# Side-chain replacements in a minibinder against a bacterial oxidoreductase

The target was a bacterial NAD(P)/FAD-dependent oxidoreductase, possibly a single domain of it: MVVAPGIQLDWGKIKGLKETLGKNGVTSNYTFQTAPYTWECIKNTKSGNAIFTAPNTPIKCGGAPQKIMFLAGDYFLKHGLLGKVNVHFYSGGSRIFGVDKYEVALKKVYDRYQITPHFFHNLVEVDGPNKKAYFEDKEGTRHEVEFAMMHVTPPQSAPDFIKKSPLAIPDNPFGWVDVDKFTLQHNRYPNVFSLGDVASTPNAKTGAAVRKQAPVLVENLLHVMDGGSLTDKYNGYGSCPLVTGYGKLILAEFDYDNKPMETFPFNQAKERWSMWMLKKYVLPWMYWNKILKGTA

The starting binder had 88 residues: SARALLKKTIEALAELVRDLLDGIEATTDPAKRRLYKDTRRYLKRLIREHLRELGGDEEFEAEIIDVFVLSDDPDEDIEAVLARWRAR

Backbone model:
């Protein structure tokens, strides 16, 4: 059995958000209904705080919260608005990025757009009409922040039907499907496998990760169906395209240990348009040719 | 403009072609070397296709072909290569 139902967006964990999403300067690119509103908010913001949030949960497309913030920062820079508009990143996490090589590069981008990061701060409530956001820090202290606009990345978890199933990690609030991170076999049910956003694999939830997981899962599943042993391991490879401005991309490639795992000899810690070409043309072609030719 | 974006795309692919040559020369891993050579061949094909779509700009084409030729065959006549590409 292969279990891959995707991830759930927990909008309801932020008090007042549902009532104001899509109005009062409160937006998110994590839903197609409000994604067009995001650019309206950016274009209409002439002063005050532009706030971009990330939760303390694992998220789908881990670069997406920073991508929209950098594109907004680039807009404000090009229109002479930096200093009047103050860009803030409120993250439930502990750092800008988990891989040191790419974090060093991203710090320069934060400086360029004058972005103030706030770590260990989780969005818990939004008062849209009064343009107030409430963050809770790691000590449980509540912080009130006024905003002109806010882009929200919601908390994320396994779908509720997975959380209620015996497949989920016991007593885990996120409810991920409990698999071995290398073999993708369920830790308690030998005939159950999982991959993708729902799996307990401790890496970024990206399409690039799924493309690397799928061959391993299939190989191991077929061997188990034949009464054999597990013969393949997923190495934890993940790819995060970090859009840092118009025509600028850092392509992060790394393993489970946050060590760079770059496939090619490129300087990928540099903002390069060519990294978009690598992502768009080279990586899909390489995986297509390996899958079709059986060279993995 | 669409033409300017096409040139930018070709420049980015050519940059990768040159970086791959440096990687081919530097790596001691035979599997990586083969991958880099195959990828470089693919990218050179993409550049050729995009140059045809561009439809002409002799100075730009010469710059791209120079990266292309110098990294593959130092004896190849750049002007002959350009003539072949323009005739397509």
């Amino acid at each position: 059995m292969v279990v891959a139902p995707g991830i759930q967006l927990d909008w309801g964990k932020i008090k007042g958000l549902k009532e104001t999403l899509g109005k009062n300067g409160v937006t998110s690119n994590y839903t197609f209904q409000t994604a067009p509103y995001t650019w309206e908010c950016i274009k209409n913001t002439k002063s005050g705080n532009a706030i971009f949030t990330a939760p303390n949960t694992p998220i789908k497309c881990g670069g997406a919260p920073q991508k929209i913030m950098f594109l907004a920062g680039d807009y404000f820079l090009k229109h002479g608005l930096l200093g009047k508009v103050n860009v803030h990143f409120y993250s439930g996490g502990s750092r800008i990025f988990g891989v040191d090589k790419y974090e060093v590069a991203l710090k320069k981008v934060y400086d360029r757009y004058q972005i103030t990061p706030h770590f260990f701060h989780n969005l818990v409530e939004v008062d849209g009409p009064n343009k107030k956001a409430y963050f809770e820090d790691k000590e449980g202290t509540r912080h009130e922040v006024e905003f002109a606009m806010m882009h929200v990345t919601p908390p994320q978890s396994a779908p509720d039907f997975i959380k209620k199933s015996p497949l989920a990690i016991p007593d885990n609030p996120f409810g991920w499907v409990d698999v071995d991170k290398f073999t993708l076999q369920h830790n308690r049910y030998p005939n159950v496998f999982s991959l993708g956003d729902v799996a307990s694999t401790p890496n970024a939830k990206t399409g690039a990760a799924v493309r690397k997981q799928a061959p391993v899962l299939v190989e191991n599943l077929l061997h188990v169906m034949d009464g054999g042993s597990l013969t393949d391991k997923y190495n934890g490879y993940g790819s995060c395209p970090l859009v840092t401005g118009y025509g600028k991309l850092i392509l992060a490639e790394f393993d489970y240990d946050n060590k760079p795992m770059e496939t090619f000899p490129f300087n990928q810690a540099k903002e390069r348009w060519s990294m978009w070409m690598l992502k768009k043309y080279v990586l899909p072609w390489m995986y297509w040719n390996k899958i079709l030719k059986g060279t993995a | 403009s669409a033409r300017a974006l096409l040139k930018k795309t070709i420049e980015a692919l050519a940059e990768l072609v040159r970086d791959l040559l440096d990687g081919i020369e530097a790596t001691t891993d035979p599997a990586k070397r083969r991958l880099y050579k195959d990828t470089r061949r693919y990218l050179k094909r993409l550049i050729r296709e995009h140059l045809r779509e561009l439809g002409g700009d002799e100075e730009f084409e010469a710059e791209i072909i120079d990266v292309f030729v110098l990294s593959d065959d130092p004896d190849e006549d750049i002007e002959a290569v350009l003539a072949r590409w323009r005739a397509r």

The target site combined a largely hydrophobic helical surface (W273, S274, M277, L278, Y281, V282, W285, M286) with loop residues E262 to F266 and R272. The binder met it with helices 1 and 2. All structures and outcomes here were computed, so experiments might tell a different story.

## E15→R

Replacing E15 with arginine in helix 1 left predicted binding about the same. The glutamate had formed a salt bridge with target R272 and a hydrogen bond to S274, while arginine found no lasting partner. Those polar links therefore seemed dispensable. The starting sequence remained the working design.

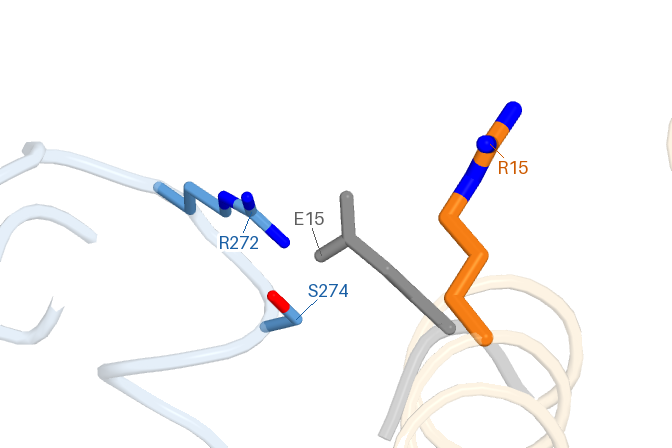
E15→R beside target R272 and S274, with the old side chain gray, the new one orange and target residues blue. These views use one predicted model apiece and draw its polar contacts as dashes; the text counts only contacts that most of the models share.

## R40→A

Predicted affinity rose with R40→A in helix 2, and this variant became the working design. Neither side chain steadily touched the target. Elsewhere, binder L5, K32 and H50 gained contacts, but they had also done so with E15→R, so the contacts left the improvement unexplained.

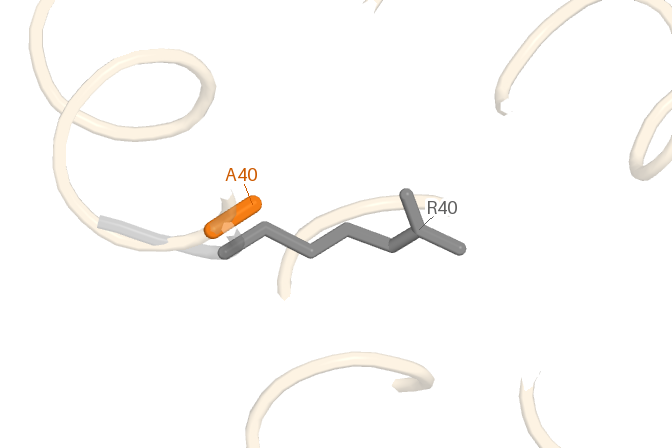
R40→A, with no target residue near enough to draw.

## L13→M, L16→N and D19→F

These helix 1 replacements made the modelled interaction far weaker and were dropped. L13 had touched target Y281, L16 had nestled among F266, S274, M277 and L278, and D19 had paired with R272. The variant could not be placed reliably on the target. Burying a polar asparagine or losing the salt bridge may have contributed.

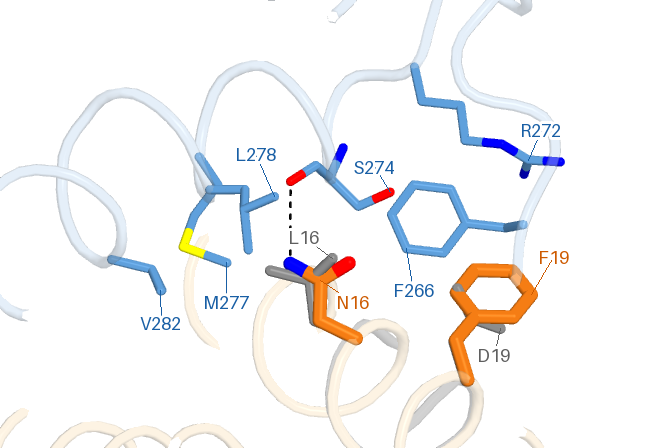
L16→N and D19→F with target F266, R272, S274, M277, L278 and V282.

## K8→R

With K8→R in helix 1, predicted affinity held steady, and the working design stayed as it was. Both long, positive side chains lay against target W273, and a backbone hydrogen bond to that residue persisted.

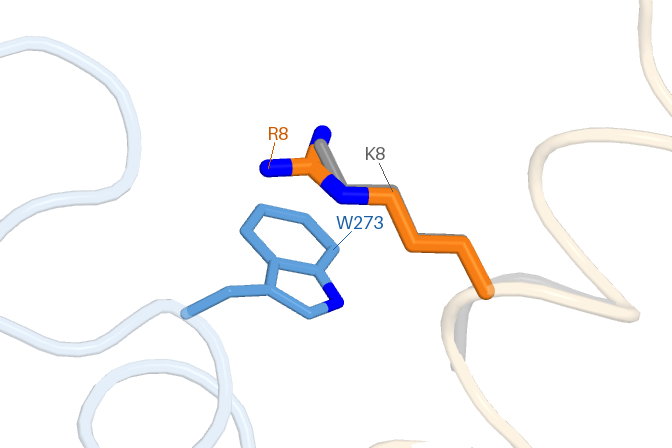
K8→R beside target W273.

## T9→D

The T9→D variant was expected to be a stronger binder and was carried forward. Aspartate preserved this helix 1 position's contact with target M277 and added a hydrogen bond to W273, while binder L13 regained M277. A carboxylate is a good acceptor for tryptophan's ring NH, which plausibly explained the gain.

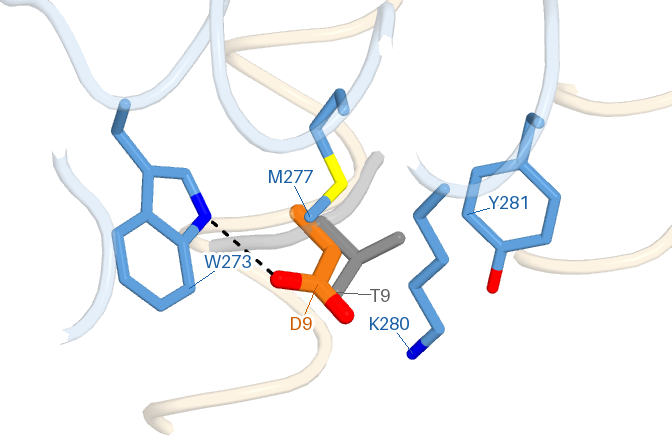
T9→D with target W273, M277, K280 and Y281.

## K8→M, K32→H and L43→F

Predicted binding was much weaker after these replacements, and none was kept. K8 had rested on target W273, while in helix 2, K32 had hydrogen-bonded to the backbone of target E262 and L43 had touched V282. No trustworthy bound arrangement emerged, so the new contacts were unknown.

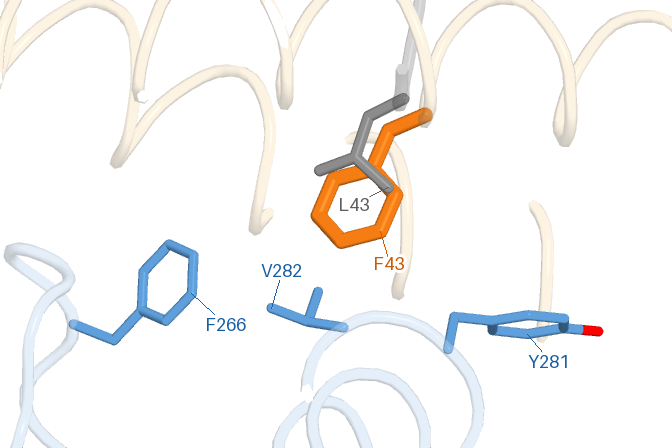
L43→F with target F266, Y281 and V282.

## E15→H, L20→F and Y42→F

Together, these replacements left the modelled interaction essentially unchanged and were not adopted. H15 gave up the links to target R272 and S274. F20 reached target F264, P265, F266 and L278, where leucine had met only P265. F42 stayed against target Y281 and W285 without the hydroxyl. Extra packing may have offset the polar losses, or each change may have mattered little.

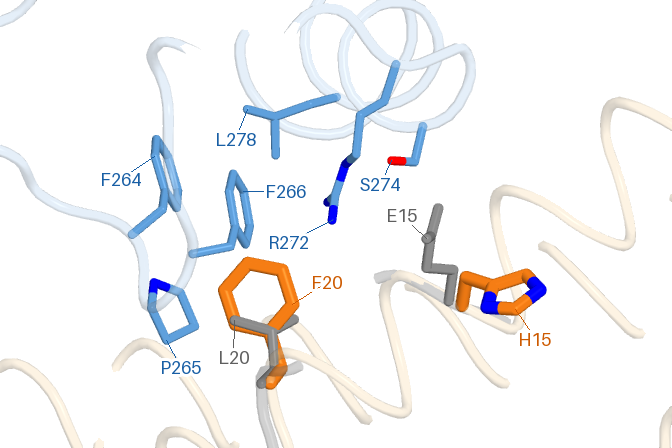
L20→F and E15→H with target F264, P265, F266, R272, S274 and L278.

## L13→F

L13→F in helix 1 made no clear difference to predicted binding, so leucine stayed. The ring retained target M277 and also reached Y281, but this wider contact brought no evident benefit.

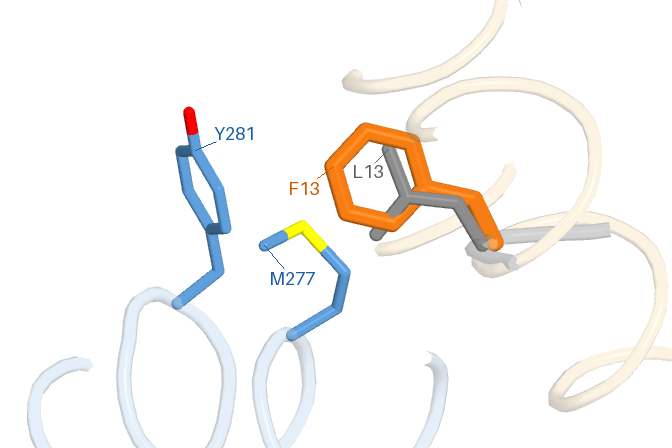
L13→F beside target M277 and Y281.

## E49→R, A62→K and I64→F

Predicted affinity fell sharply for this variant, which was discarded. Position 49 in helix 2 and positions 62 and 64 in helix 3 had no stable target contact before or after. Binder K32 lost its bond to target E262, while L20 and L35 gained packing on the target loop. These shifts did not readily explain so large a loss; the binder's own helix packing may have been disturbed.

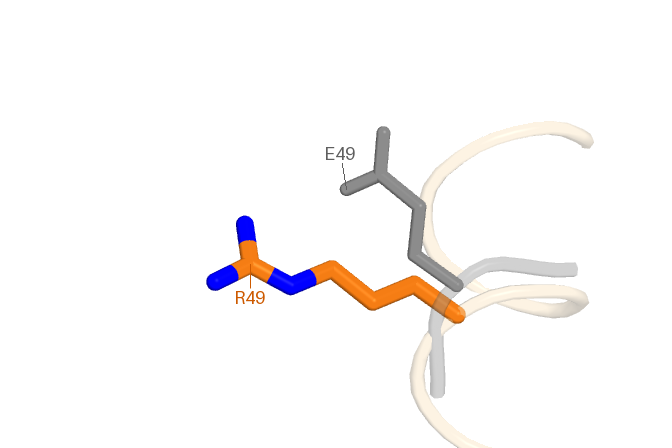
E49→R, with no target residue within drawing range.

## K8→R, T39→V and I65→D

The modelled interaction got stronger, and all three replacements entered the working design. R8 still lay on target W273, position 65 in helix 3 still lacked a steady target partner, and binder K32 gained contact with target T263. Binder D38 lost a salt bridge to target K290.

V39 touched target V282 and W285, as threonine had. Exchanging a hydroxyl for a methyl group plausibly suited that nonpolar patch, though this replacement was never tested alone.

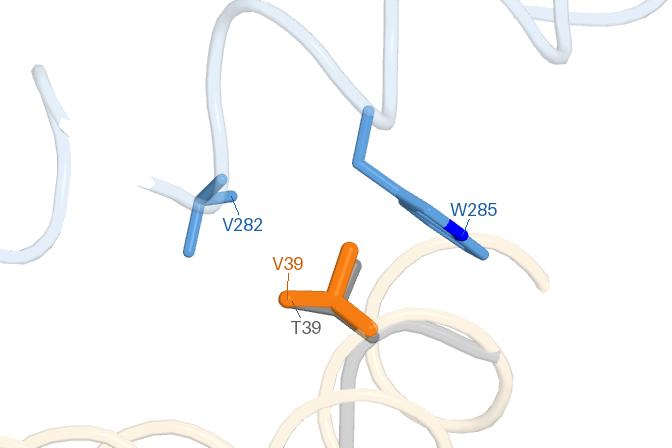
T39→V beside target V282 and W285.

## D9→Q

With D9→Q, predicted binding was weaker, so aspartate stayed. Glutamine leaned on target W273 and M277 but, like the original threonine, made no hydrogen bond to W273. This supported the inference that the bond mattered more than packing alone.

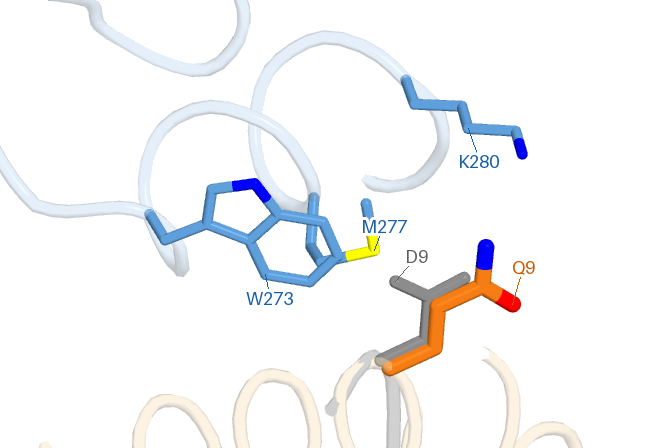
D9→Q with target W273, M277 and K280.

## L43→F

On its own, L43→F was expected to give a far weaker binder and was rejected. Leucine had sat against target V282, whereas phenylalanine only grazed L278 and Y281. Binder L16, K32 and L35 also lost contacts with target M277, T263 and M286, respectively. The bulky ring probably fitted poorly, which could also account for the earlier variant containing it.

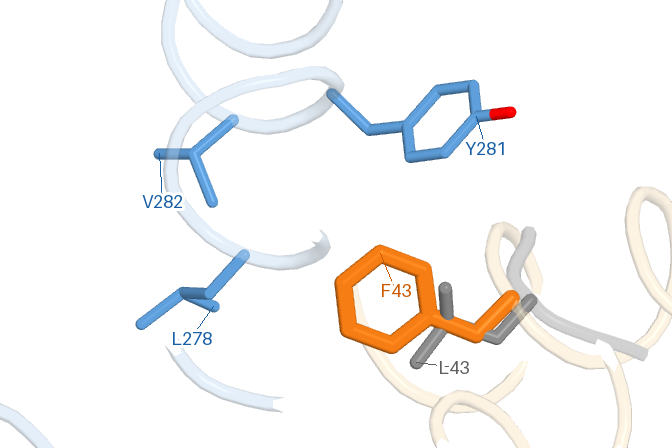
L43→F with target L278, Y281 and V282.

## D9→E, K32→E and V39→K

This combination lowered predicted affinity and was set aside. E9 hydrogen-bonded to target Y281 instead of W273, and E32 let go of target E262 and T263. K39 left target V282 and W285 for T263 and F264, perhaps because its charge suited the nonpolar patch poorly. The whole binder shifted, and its E15 lost its polar links, so no single cause could be assigned.

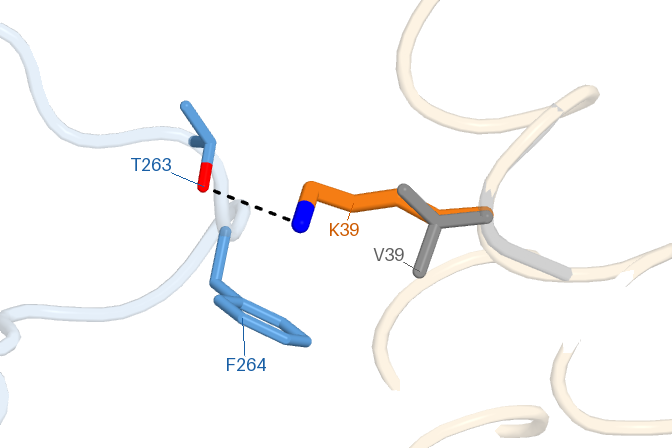
V39→K near target T263 and F264, with the old binder superimposed on the new pose.

## E15→A, L16→I and Y42→H

The modelled interaction got weaker with these replacements, and the working design was retained. A15 lost target R272 and S274, and binder D19 also lost its salt bridge to R272. I16, branched nearer the backbone, kept target S274 and L278 but missed F266 and M277. H42 hydrogen-bonded to target W285 but left Y281. Since E15 had been replaceable before, reduced packing at 16 or 42 seemed the likelier cause.

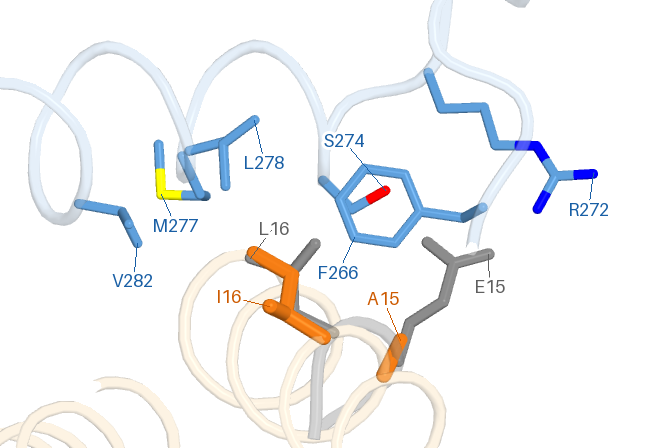
L16→I and E15→A with target F266, R272, S274, M277, L278 and V282.

## The final design and what the target favored

The best design carried K8→R, T9→D, T39→V, R40→A and I65→D. Its interface was confidently modelled, and its predicted binding was far stronger than at the start.

Final sequence: SARALLKRDIEALAELVRDLLDGIEATTDPAKRRLYKDVARYLKRLIREHLRELGGDEEFEAEIDDVFVLSDDPDEDIEAVLARWRAR

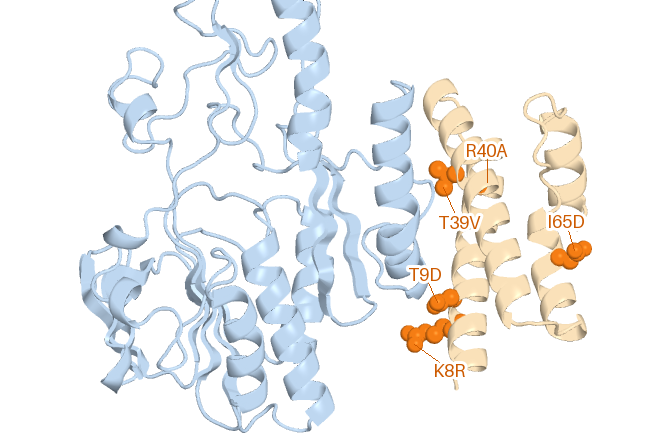
The final complex, with the target pale blue, the binder pale orange and side chains that differ from the start as orange spheres.

The predictions favored a closely fitted hydrophobic core: leucine at binder position 16 against target F266, M277 and L278, and leucine at 43 against V282. Valine at 39 and tyrosine or phenylalanine at 42 suited the target patch around Y281, V282 and W285. Of these positions, only 43 was tested alone.

Around that core, the predictions favored aspartate at binder position 9, bonded to target W273, and alanine at 40, for reasons that remained unclear. Binder D19, K32 and Y36 supplied polar links to the target loop, while positions 8, 13 and 15 tolerated some change.

The clearest things to avoid were phenylalanine at 43 and glutamine at 9. Combined replacements also cautioned against asparagine or isoleucine at 16, lysine at 39, and assuming that positions outside the interface could be changed freely.